Engineer: What is the target?

Analyst: RelE, an addiction module toxin from Verrucomicrobiota, or possibly one domain of it. The site combines strand residues with neighboring helices, and the binder is a nanobody.

Engineer: The target sequence is: MPLFTELITGLVDDTAYAEFQKELLRNPKKGNVIPHSGGLRKIRMRLPGRGKSGGARVIYLHLEERVIIVFFYVYTKAKSEDLSPDQLKRLRAAAAVIKQEFKL

The starting nanobody is: DVQLQESGGGLVQAGGSLRLSCAASGSLSDAKYVGWWRQAPGKEREFVARIYLKSSPRLADSVKGRFTISIDSAENTLALQMNRLKPEDTAVYYCFAGRFMLYWGQGTQVTVSS

This is the structural model for those sequences.
Amino acid sequence: MPLFTELITGLVDDTAYAEFQKELLRNPKKGNVIPHSGGLRKIRMRLPGRGKSGGARVIYLHLEERVIIVFFYVYTKAKSEDLSPDQLKRLRAAAAVIKQEFKL
Amino acid sequence: DVQLQESGGGLVQAGGSLRLSCAASGSLSDAKYVGWWRQAPGKEREFVARIYLKSSPRLADSVKGRFTISIDSAENTLALQMNRLKPEDTAVYYCFAGRFMLYWGQGTQVTVSS
């Protein structure tokens, strides 16, 4: 998603992002499913110079039948522990559009 | 990692034509999905057109017969030819592409005046 691309380039360099993508492709289900999200998952991404607790949270959708991962949002723990109800509503709506368009 | 950049947006009168182009940093011939989305002011994003695994293109009902999607492998670009444009086609148009992960461009504005 365009917002995700803007946010992620502000958090990590290309090498760190590429390593995160590779790890996620090995285990696309590693992130926990967010309840009532339409199948969105949340996974931690390590940030340079920070431990696991100082990392970012990446929100993504795994379309199993098409073997596609779609990144939606990223945020740090310093900003928020969890998504707001309004953020979740918008992300769920975006996920529904993606699922509909990439369904067979 | 794939970077996508749209071009060719602008202002056009109703009934006119416009051709959007999307340049990609990675090979589009390796992508499983390539396509176009759009978002009008105050509306949700909507699907416009896609190509899946080099199959026949799929287009939204609202643009069938007016829009054509194609890949230029030599230039490594994705194109959207838009004919008989209507004011309701006014939106920011985003290209997308991916093999295992989908990437989006930043978008290009298309404005169709009556």

How should I read your answers?

Analyst: Every structure and binding effect here comes from computation, not measurement. Numbering runs sequentially along each chain, without an antibody scheme.

Engineer: The first mutant has F100Q and L102V, in CDR3. F100 packs on target L25 and V67, L102 on target I68, V70 and F102, and both form backbone hydrogen bonds with target I69. Would these changes be expected to raise or lower binding?

Analyst: Lower it, most likely. No reliable pose emerges. A polar glutamine and a shorter valine probably cover this hydrophobic strand less well.

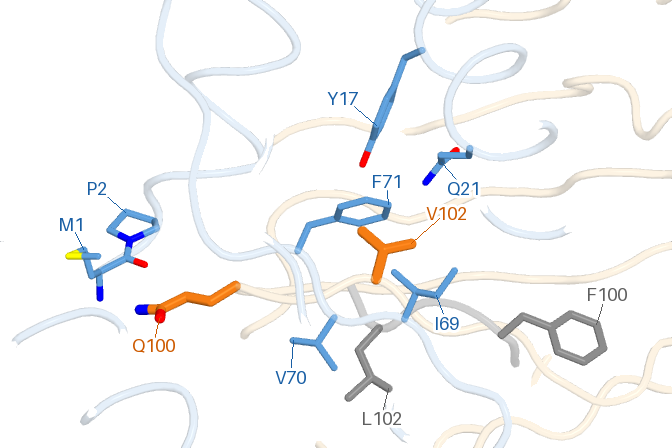
L102V and F100Q near target Q21, I69, V70 and F71, with old side chains gray, new ones orange and target residues blue. The close-ups each come from a single predicted structure, whose polar contacts are dashed; some don't hold up in repeat predictions, and the text doesn't count them.

Engineer: Back on the starting design, take Y33S, R99F, F100Y and L102Y. Y33, in CDR1, rests on target R66, I68 and F102, R99 grazes target V67 and I68, and the other two grip the strand. Is predicted binding worse or better?

Analyst: Much worse, with no dependable pose. Serine gives up packing surface and the tyrosines may crowd the strand, but their effects can't be separated.

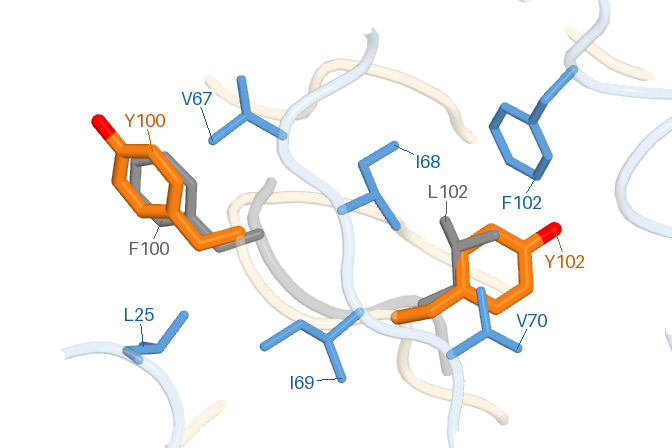
L102Y and F100Y with target L25, V67, I68, V70 and F102.

Engineer: Consider R50L, Y52W and R58K in CDR2, plus L102Y on the strand. R50 hydrogen-bonds to target E101's backbone, Y52 lies against target R66, and R58 brushes target E101 and K103. Where does this land in the predictions?

Analyst: Far below the start, and its placement is uncertain. Leucine can't supply arginine's side-chain hydrogen bond, which may contribute.

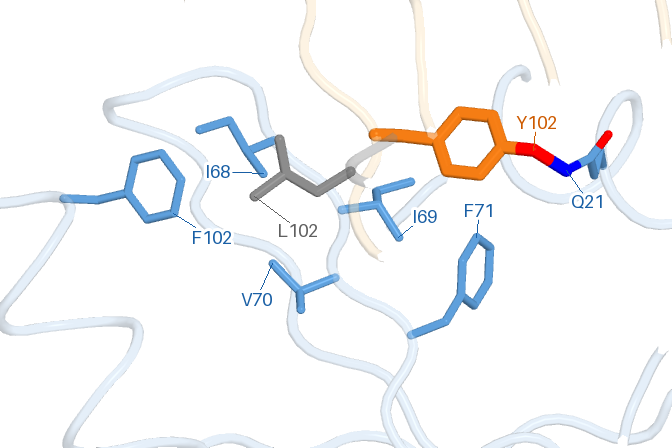
L102Y beside target I68, I69, V70 and F102.

Engineer: K32, in CDR1, hydrogen-bonds to the backbone of target R66 and V67. Would K32N, with L102V on the strand, raise or lower predicted binding?

Analyst: Lower it, most likely. There is no trustworthy pose. Both side chains get shorter, so either may fall short of its partners.

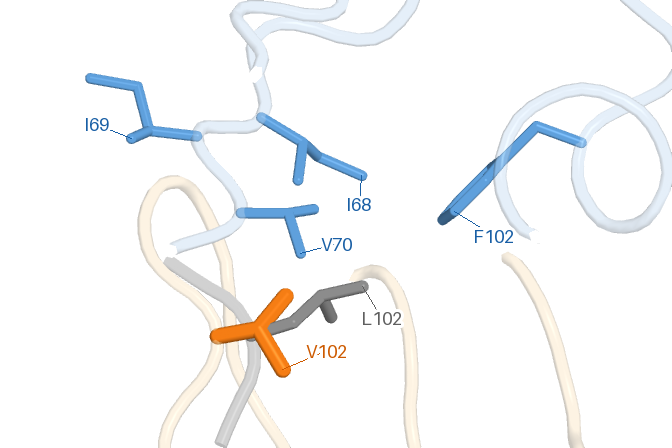
L102V beside target I68, I69, V70 and F102.

Engineer: Hypothetically, would L102D alone, where leucine meets target I68, V70 and F102, make binding worse or better?

Analyst: Much worse, by prediction, with no settled pose. Burying a carboxylate among hydrophobic side chains is costly, the likely reason here.

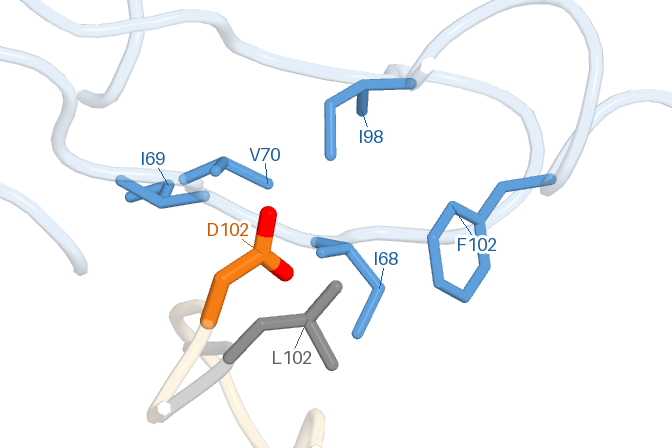
L102D overlaid on the earlier design's pose, with target I68, V70, I98 and F102.

Engineer: Now K32L, Y33W, R50N and M101S. K32 and R50 bond to target backbone, Y33 touches target R66, I68 and F102, and M101 sits on target Q21, L25, I69 and F71. Where is this predicted to land?

Analyst: Below the start, without a convincing pose. Losing lysine's hydrogen bonds or methionine's hydrophobic surface could each matter.

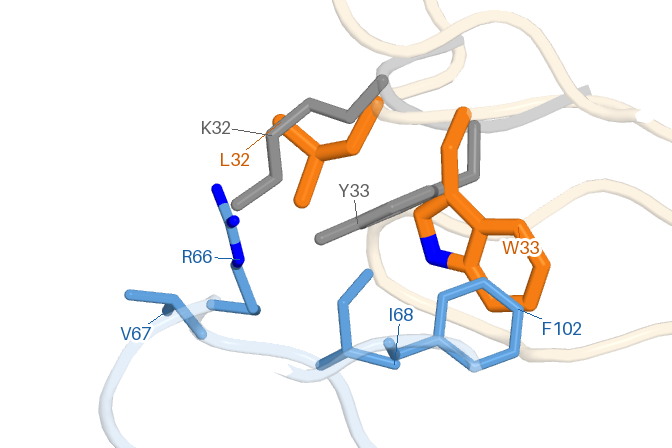
Y33W and K32L overlaid on the earlier design's pose, with target R66, V67, I68 and F102.

Engineer: What about Y33L, F96Q, F100V and M101I? Y33 and CDR3's F96 both touch target F102, while F100 and M101 flank target L25. Should binding rise or fall?

Analyst: It is predicted to rise sharply, making this the best design so far. L33 keeps target F102, and Q96 has no lasting contact. V100 retains phenylalanine's contacts and adds packing on target I69, while I101 keeps methionine's partners. Binder R50 gains a salt bridge to target E101, binder Y103 reaches target Q21, and framework contacts shift from target M1 and P2 to L3. Beta-branched valine and isoleucine favor strands and may steady the backbone pairing, though no single change can take credit.

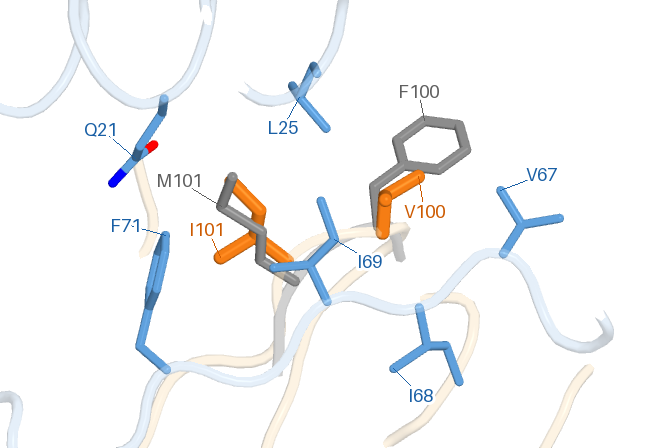
M101I and F100V with target Q21, L25, V67, I69 and F71.

Engineer: Building on that, try R50Y. The arginine has its backbone bond and salt bridge to target E101, and packs on target L104. Worse or better?

Analyst: Much worse, as modelled. The binder adopts another pose, with Y50 against target A18 and K22 and hydrogen-bonded to target E19. Losing the charge pair probably removes an anchor.

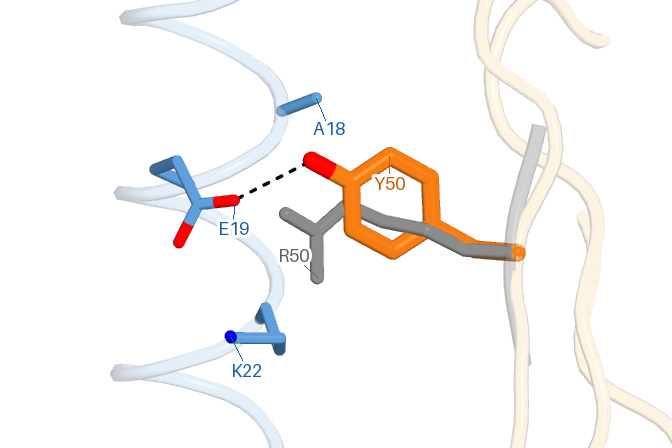
R50Y near target A18, E19 and K22, with the old binder overlaid on the new pose.

Engineer: Binder I101 contacts target Q21, L25, I69 and F71. Where does I101F land relative to the best design so far?

Analyst: Below it, in the prediction. Phenylalanine touches the same residues, but binder R50's salt bridge and Y103's contact with target Q21 disappear, and the framework returns to target M1 and P2. The larger ring may nudge the whole binder.

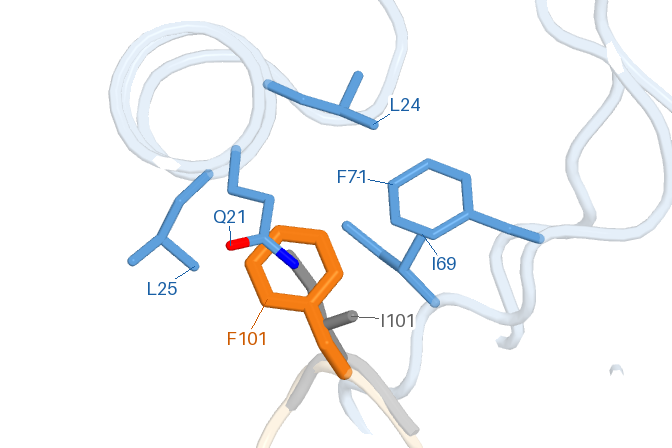
I101F with target Q21, L24, L25, I69 and F71.

Engineer: Would R50W, replacing the arginine paired with target E101, be expected to raise or lower binding?

Analyst: Lower it greatly, most likely. The pose changes, leaving W50 on target A18. As with tyrosine, an aromatic ring seems no substitute for the positive charge.

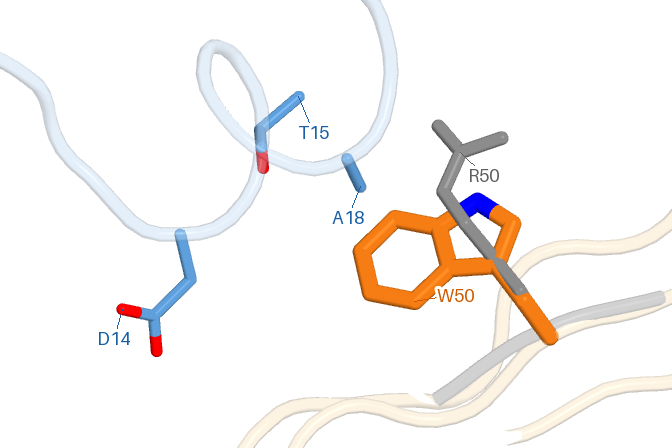
R50W near target D14, T15 and A18, with the old binder overlaid on the new pose.

Engineer: And K32R, where lysine bonds to the backbone of target R66 and V67? Is predicted binding worse or better?

Analyst: Better, so it is carried forward. Arginine keeps those bonds, binder W104 gains target P2, and binder Y94 moves from target L3 to P2. The guanidinium group may engage backbone carbonyls more effectively, though its partners are unchanged.

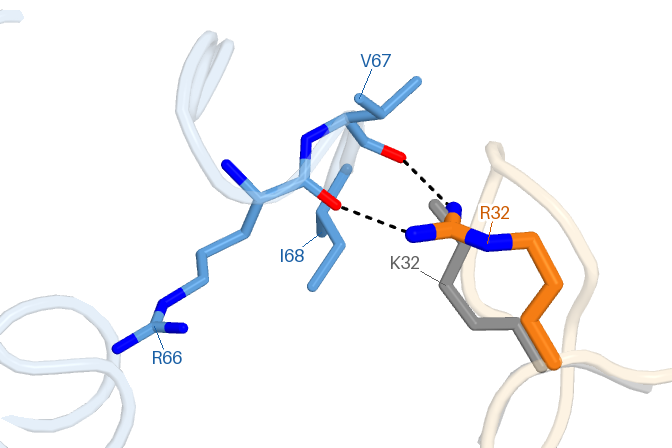
K32R with target R66, V67 and I68.

Engineer: Take A31F in CDR1 and K54G in CDR2. Neither old residue touches the target consistently. Where does this mutant land?

Analyst: Above the best design so far, by prediction, and both changes stay. Neither new residue makes steady contact either. Elsewhere, binder D1 hydrogen-bonds to target Q21 and binder E44 meets target A93, while the contacts with target P2 go. Any benefit seems indirect, and the contacts don't explain it.

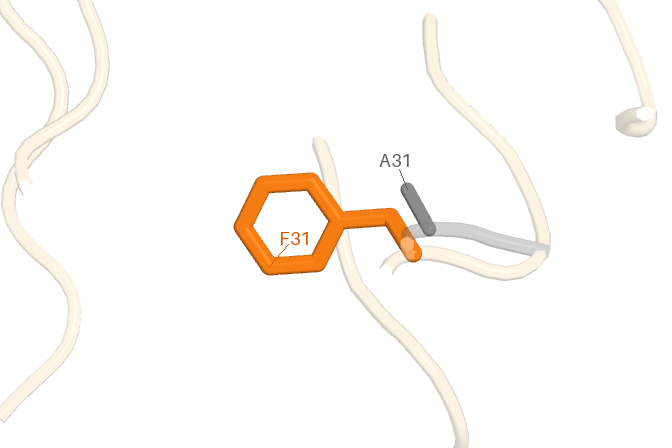
A31F, with no target residue near enough to draw.

Engineer: Would R32I with Y52D raise or lower predicted binding? R32 bonds to target backbone, and Y52 now only skims target F102.

Analyst: Lower it substantially, most likely. In a different pose, I32 lies on target L3, Y73, R90, L91 and A94, and D52 hydrogen-bonds to target Y73. Isoleucine's side chain can't donate hydrogen bonds, which may release the original arrangement.

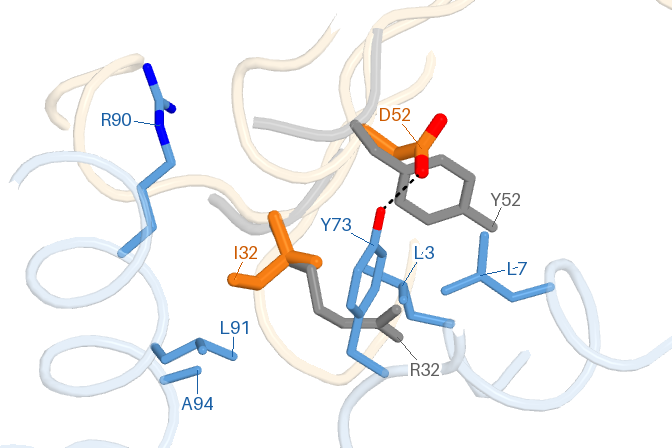
R32I and Y52D near target L3, Y73, R90 and L91, with the old binder overlaid on the new pose.

Engineer: Next are R32K and Y103W. R32 holds the backbone of target R66 and V67, while Y103, in CDR3, packs against and hydrogen-bonds to target Q21. Worse or better?

Analyst: Predicted binding is much worse. Lysine keeps the backbone bonds, but tryptophan hardly reaches target Q21, and binder D1 loses its bond there too. Reversing K32R and removing tyrosine's hydroxyl may both count.

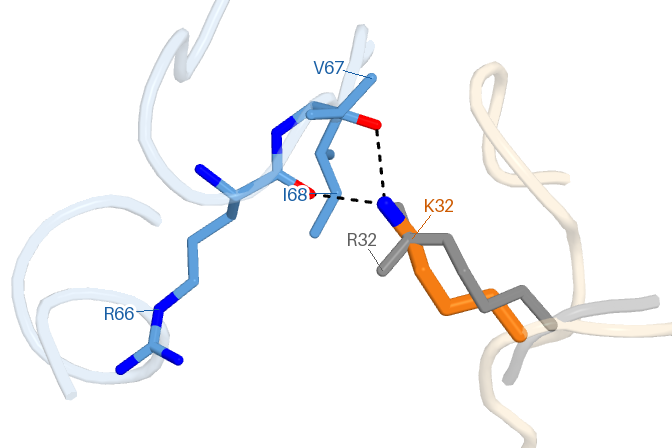
R32K with target R66, V67 and I68.

Engineer: Where is R99V with L102F predicted to land? R99 just grazes target V67, and L102 nestles against target I68, V70 and F102.

Analyst: Far below the best design so far, with no reliable pose. Phenylalanine may be too bulky despite being hydrophobic, although R99V could contribute.

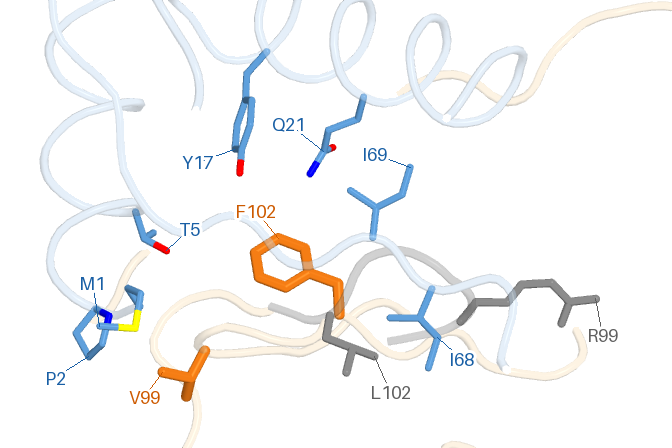
L102F and R99V near target Y17, Q21, I68 and I69.

Engineer: Consider Q96F, V100F, I101L and L102V. Q96 has no lasting contact, and the other three line the target strand around I69. Should binding rise or fall?

Analyst: It is expected to fall steeply, and the pose is unresolved. These changes undo part of the earlier favorable set and shorten binder position 102, so hydrophobicity alone seems insufficient.

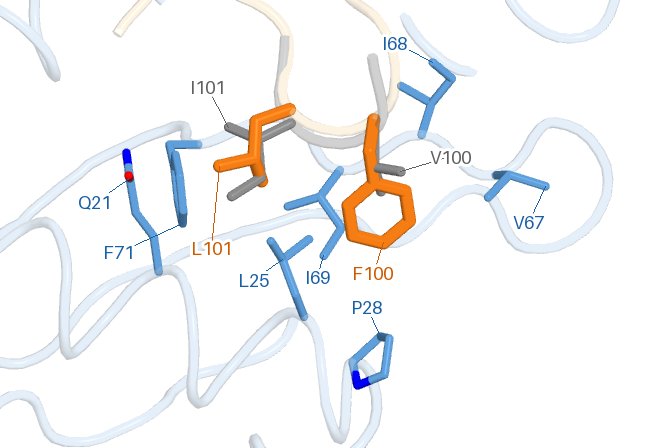
V100F and I101L with target Q21, L25, V67, I69 and F71.

Engineer: How about L33W, R50Q, L102S and Y103Q? L33 and L102 touch target F102, R50 pairs with target E101, and Y103 bonds to target Q21. Is modelled binding worse or better?

Analyst: Much worse, with no credible pose. The charge pair and leucine's packing are given up together, and either might account for it.

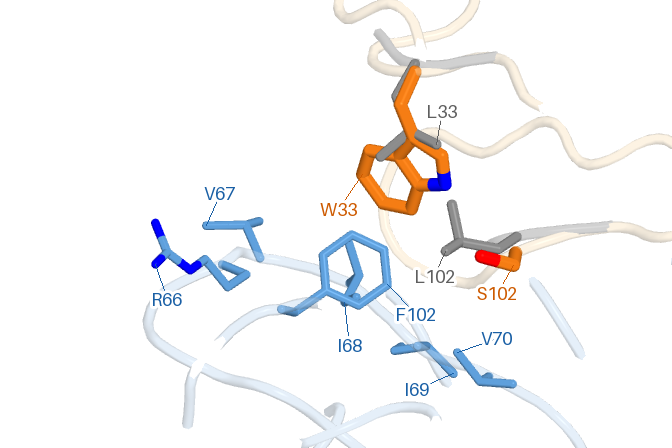
L102S and L33W overlaid on the earlier design's pose, with target R66, I68, V70 and F102.

Engineer: Where does R32E land, given arginine's bonds to the backbone of target R66 and V67?

Analyst: Far below the best design so far, by prediction, and without a firm pose. Glutamate can't donate those hydrogen bonds and probably repels the carbonyl oxygens.

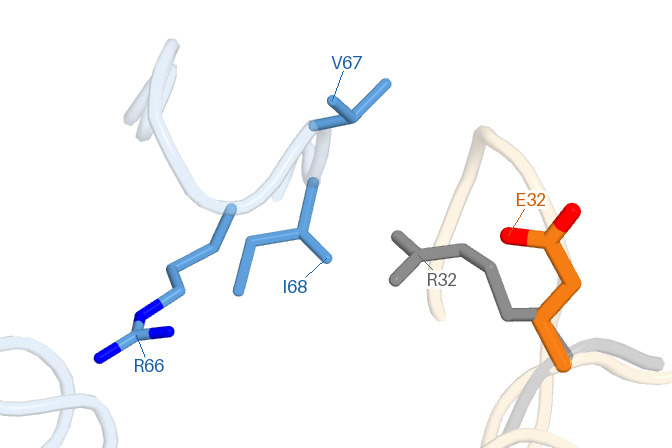
R32E overlaid on the earlier design's pose, with target R66, V67 and I68.

Engineer: V100 packs on target L25, V67 and I69, and I101 on target Q21, L25, I69 and F71. Would V100Y with I101M raise or lower predicted binding?

Analyst: Lower it greatly, most likely, and no clear pose results. This resembles the starting aromatic and methionine pair, supporting the inference that compact, branched residues fit better.

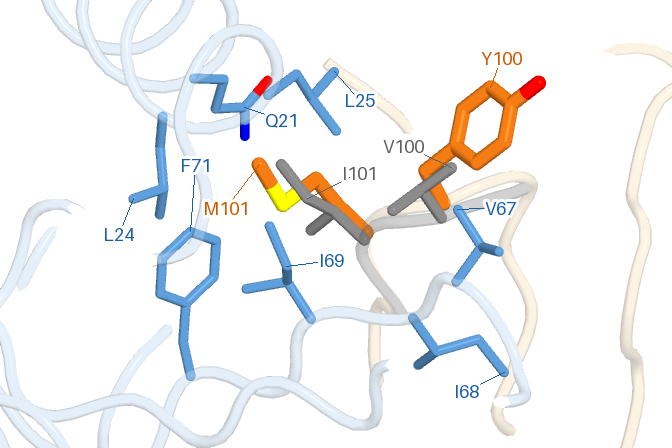
I101M and V100Y with target Q21, L25, V67, I69 and F71.

Engineer: Which design is best overall?

Analyst: The one carrying A31F, K32R, Y33L, K54G, F96Q, F100V and M101I. It is predicted to bind far better than the start, with a confidently modelled interface.

Its sequence is: DVQLQESGGGLVQAGGSLRLSCAASGSLSDFRLVGWWRQAPGKEREFVARIYLGSSPRLADSVKGRFTISIDSAENTLALQMNRLKPEDTAVYYCQAGRVILYWGQGTQVTVSS

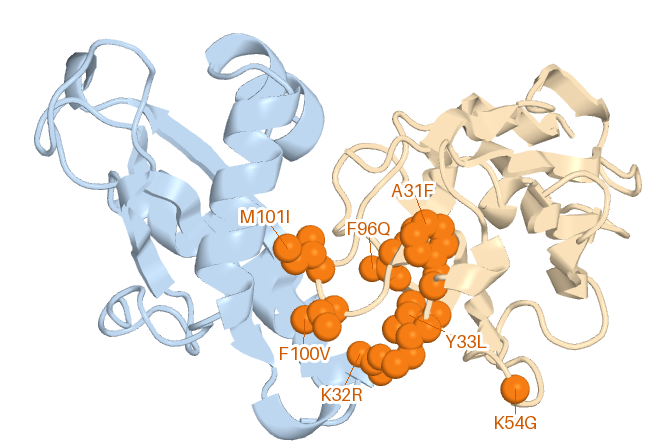
The whole final complex, with the target pale blue, the binder pale orange and side chains that differ from the start as orange spheres.

Engineer: So what does this target want from a binder?

Analyst: The predictions favor a CDR3 that pairs with the backbone of target I69 and presents aliphatic side chains: valine at binder position 100, isoleucine at 101 and leucine at 102. Around it, they favor arginine at 32 for the backbone of target R66 and V67, and arginine at 50 for target E101. In the best design, binder Y103 also bonds to target Q21, L33 covers target F102, and framework W37 and W104 pack on the helix around target I98.

They disfavor negative charge at binder positions 32 and 102, and aromatic rings at 50 and 101. Rings at 100 and 102, or a smaller residue at 102, also look unfavorable, though that rests mostly on combined changes.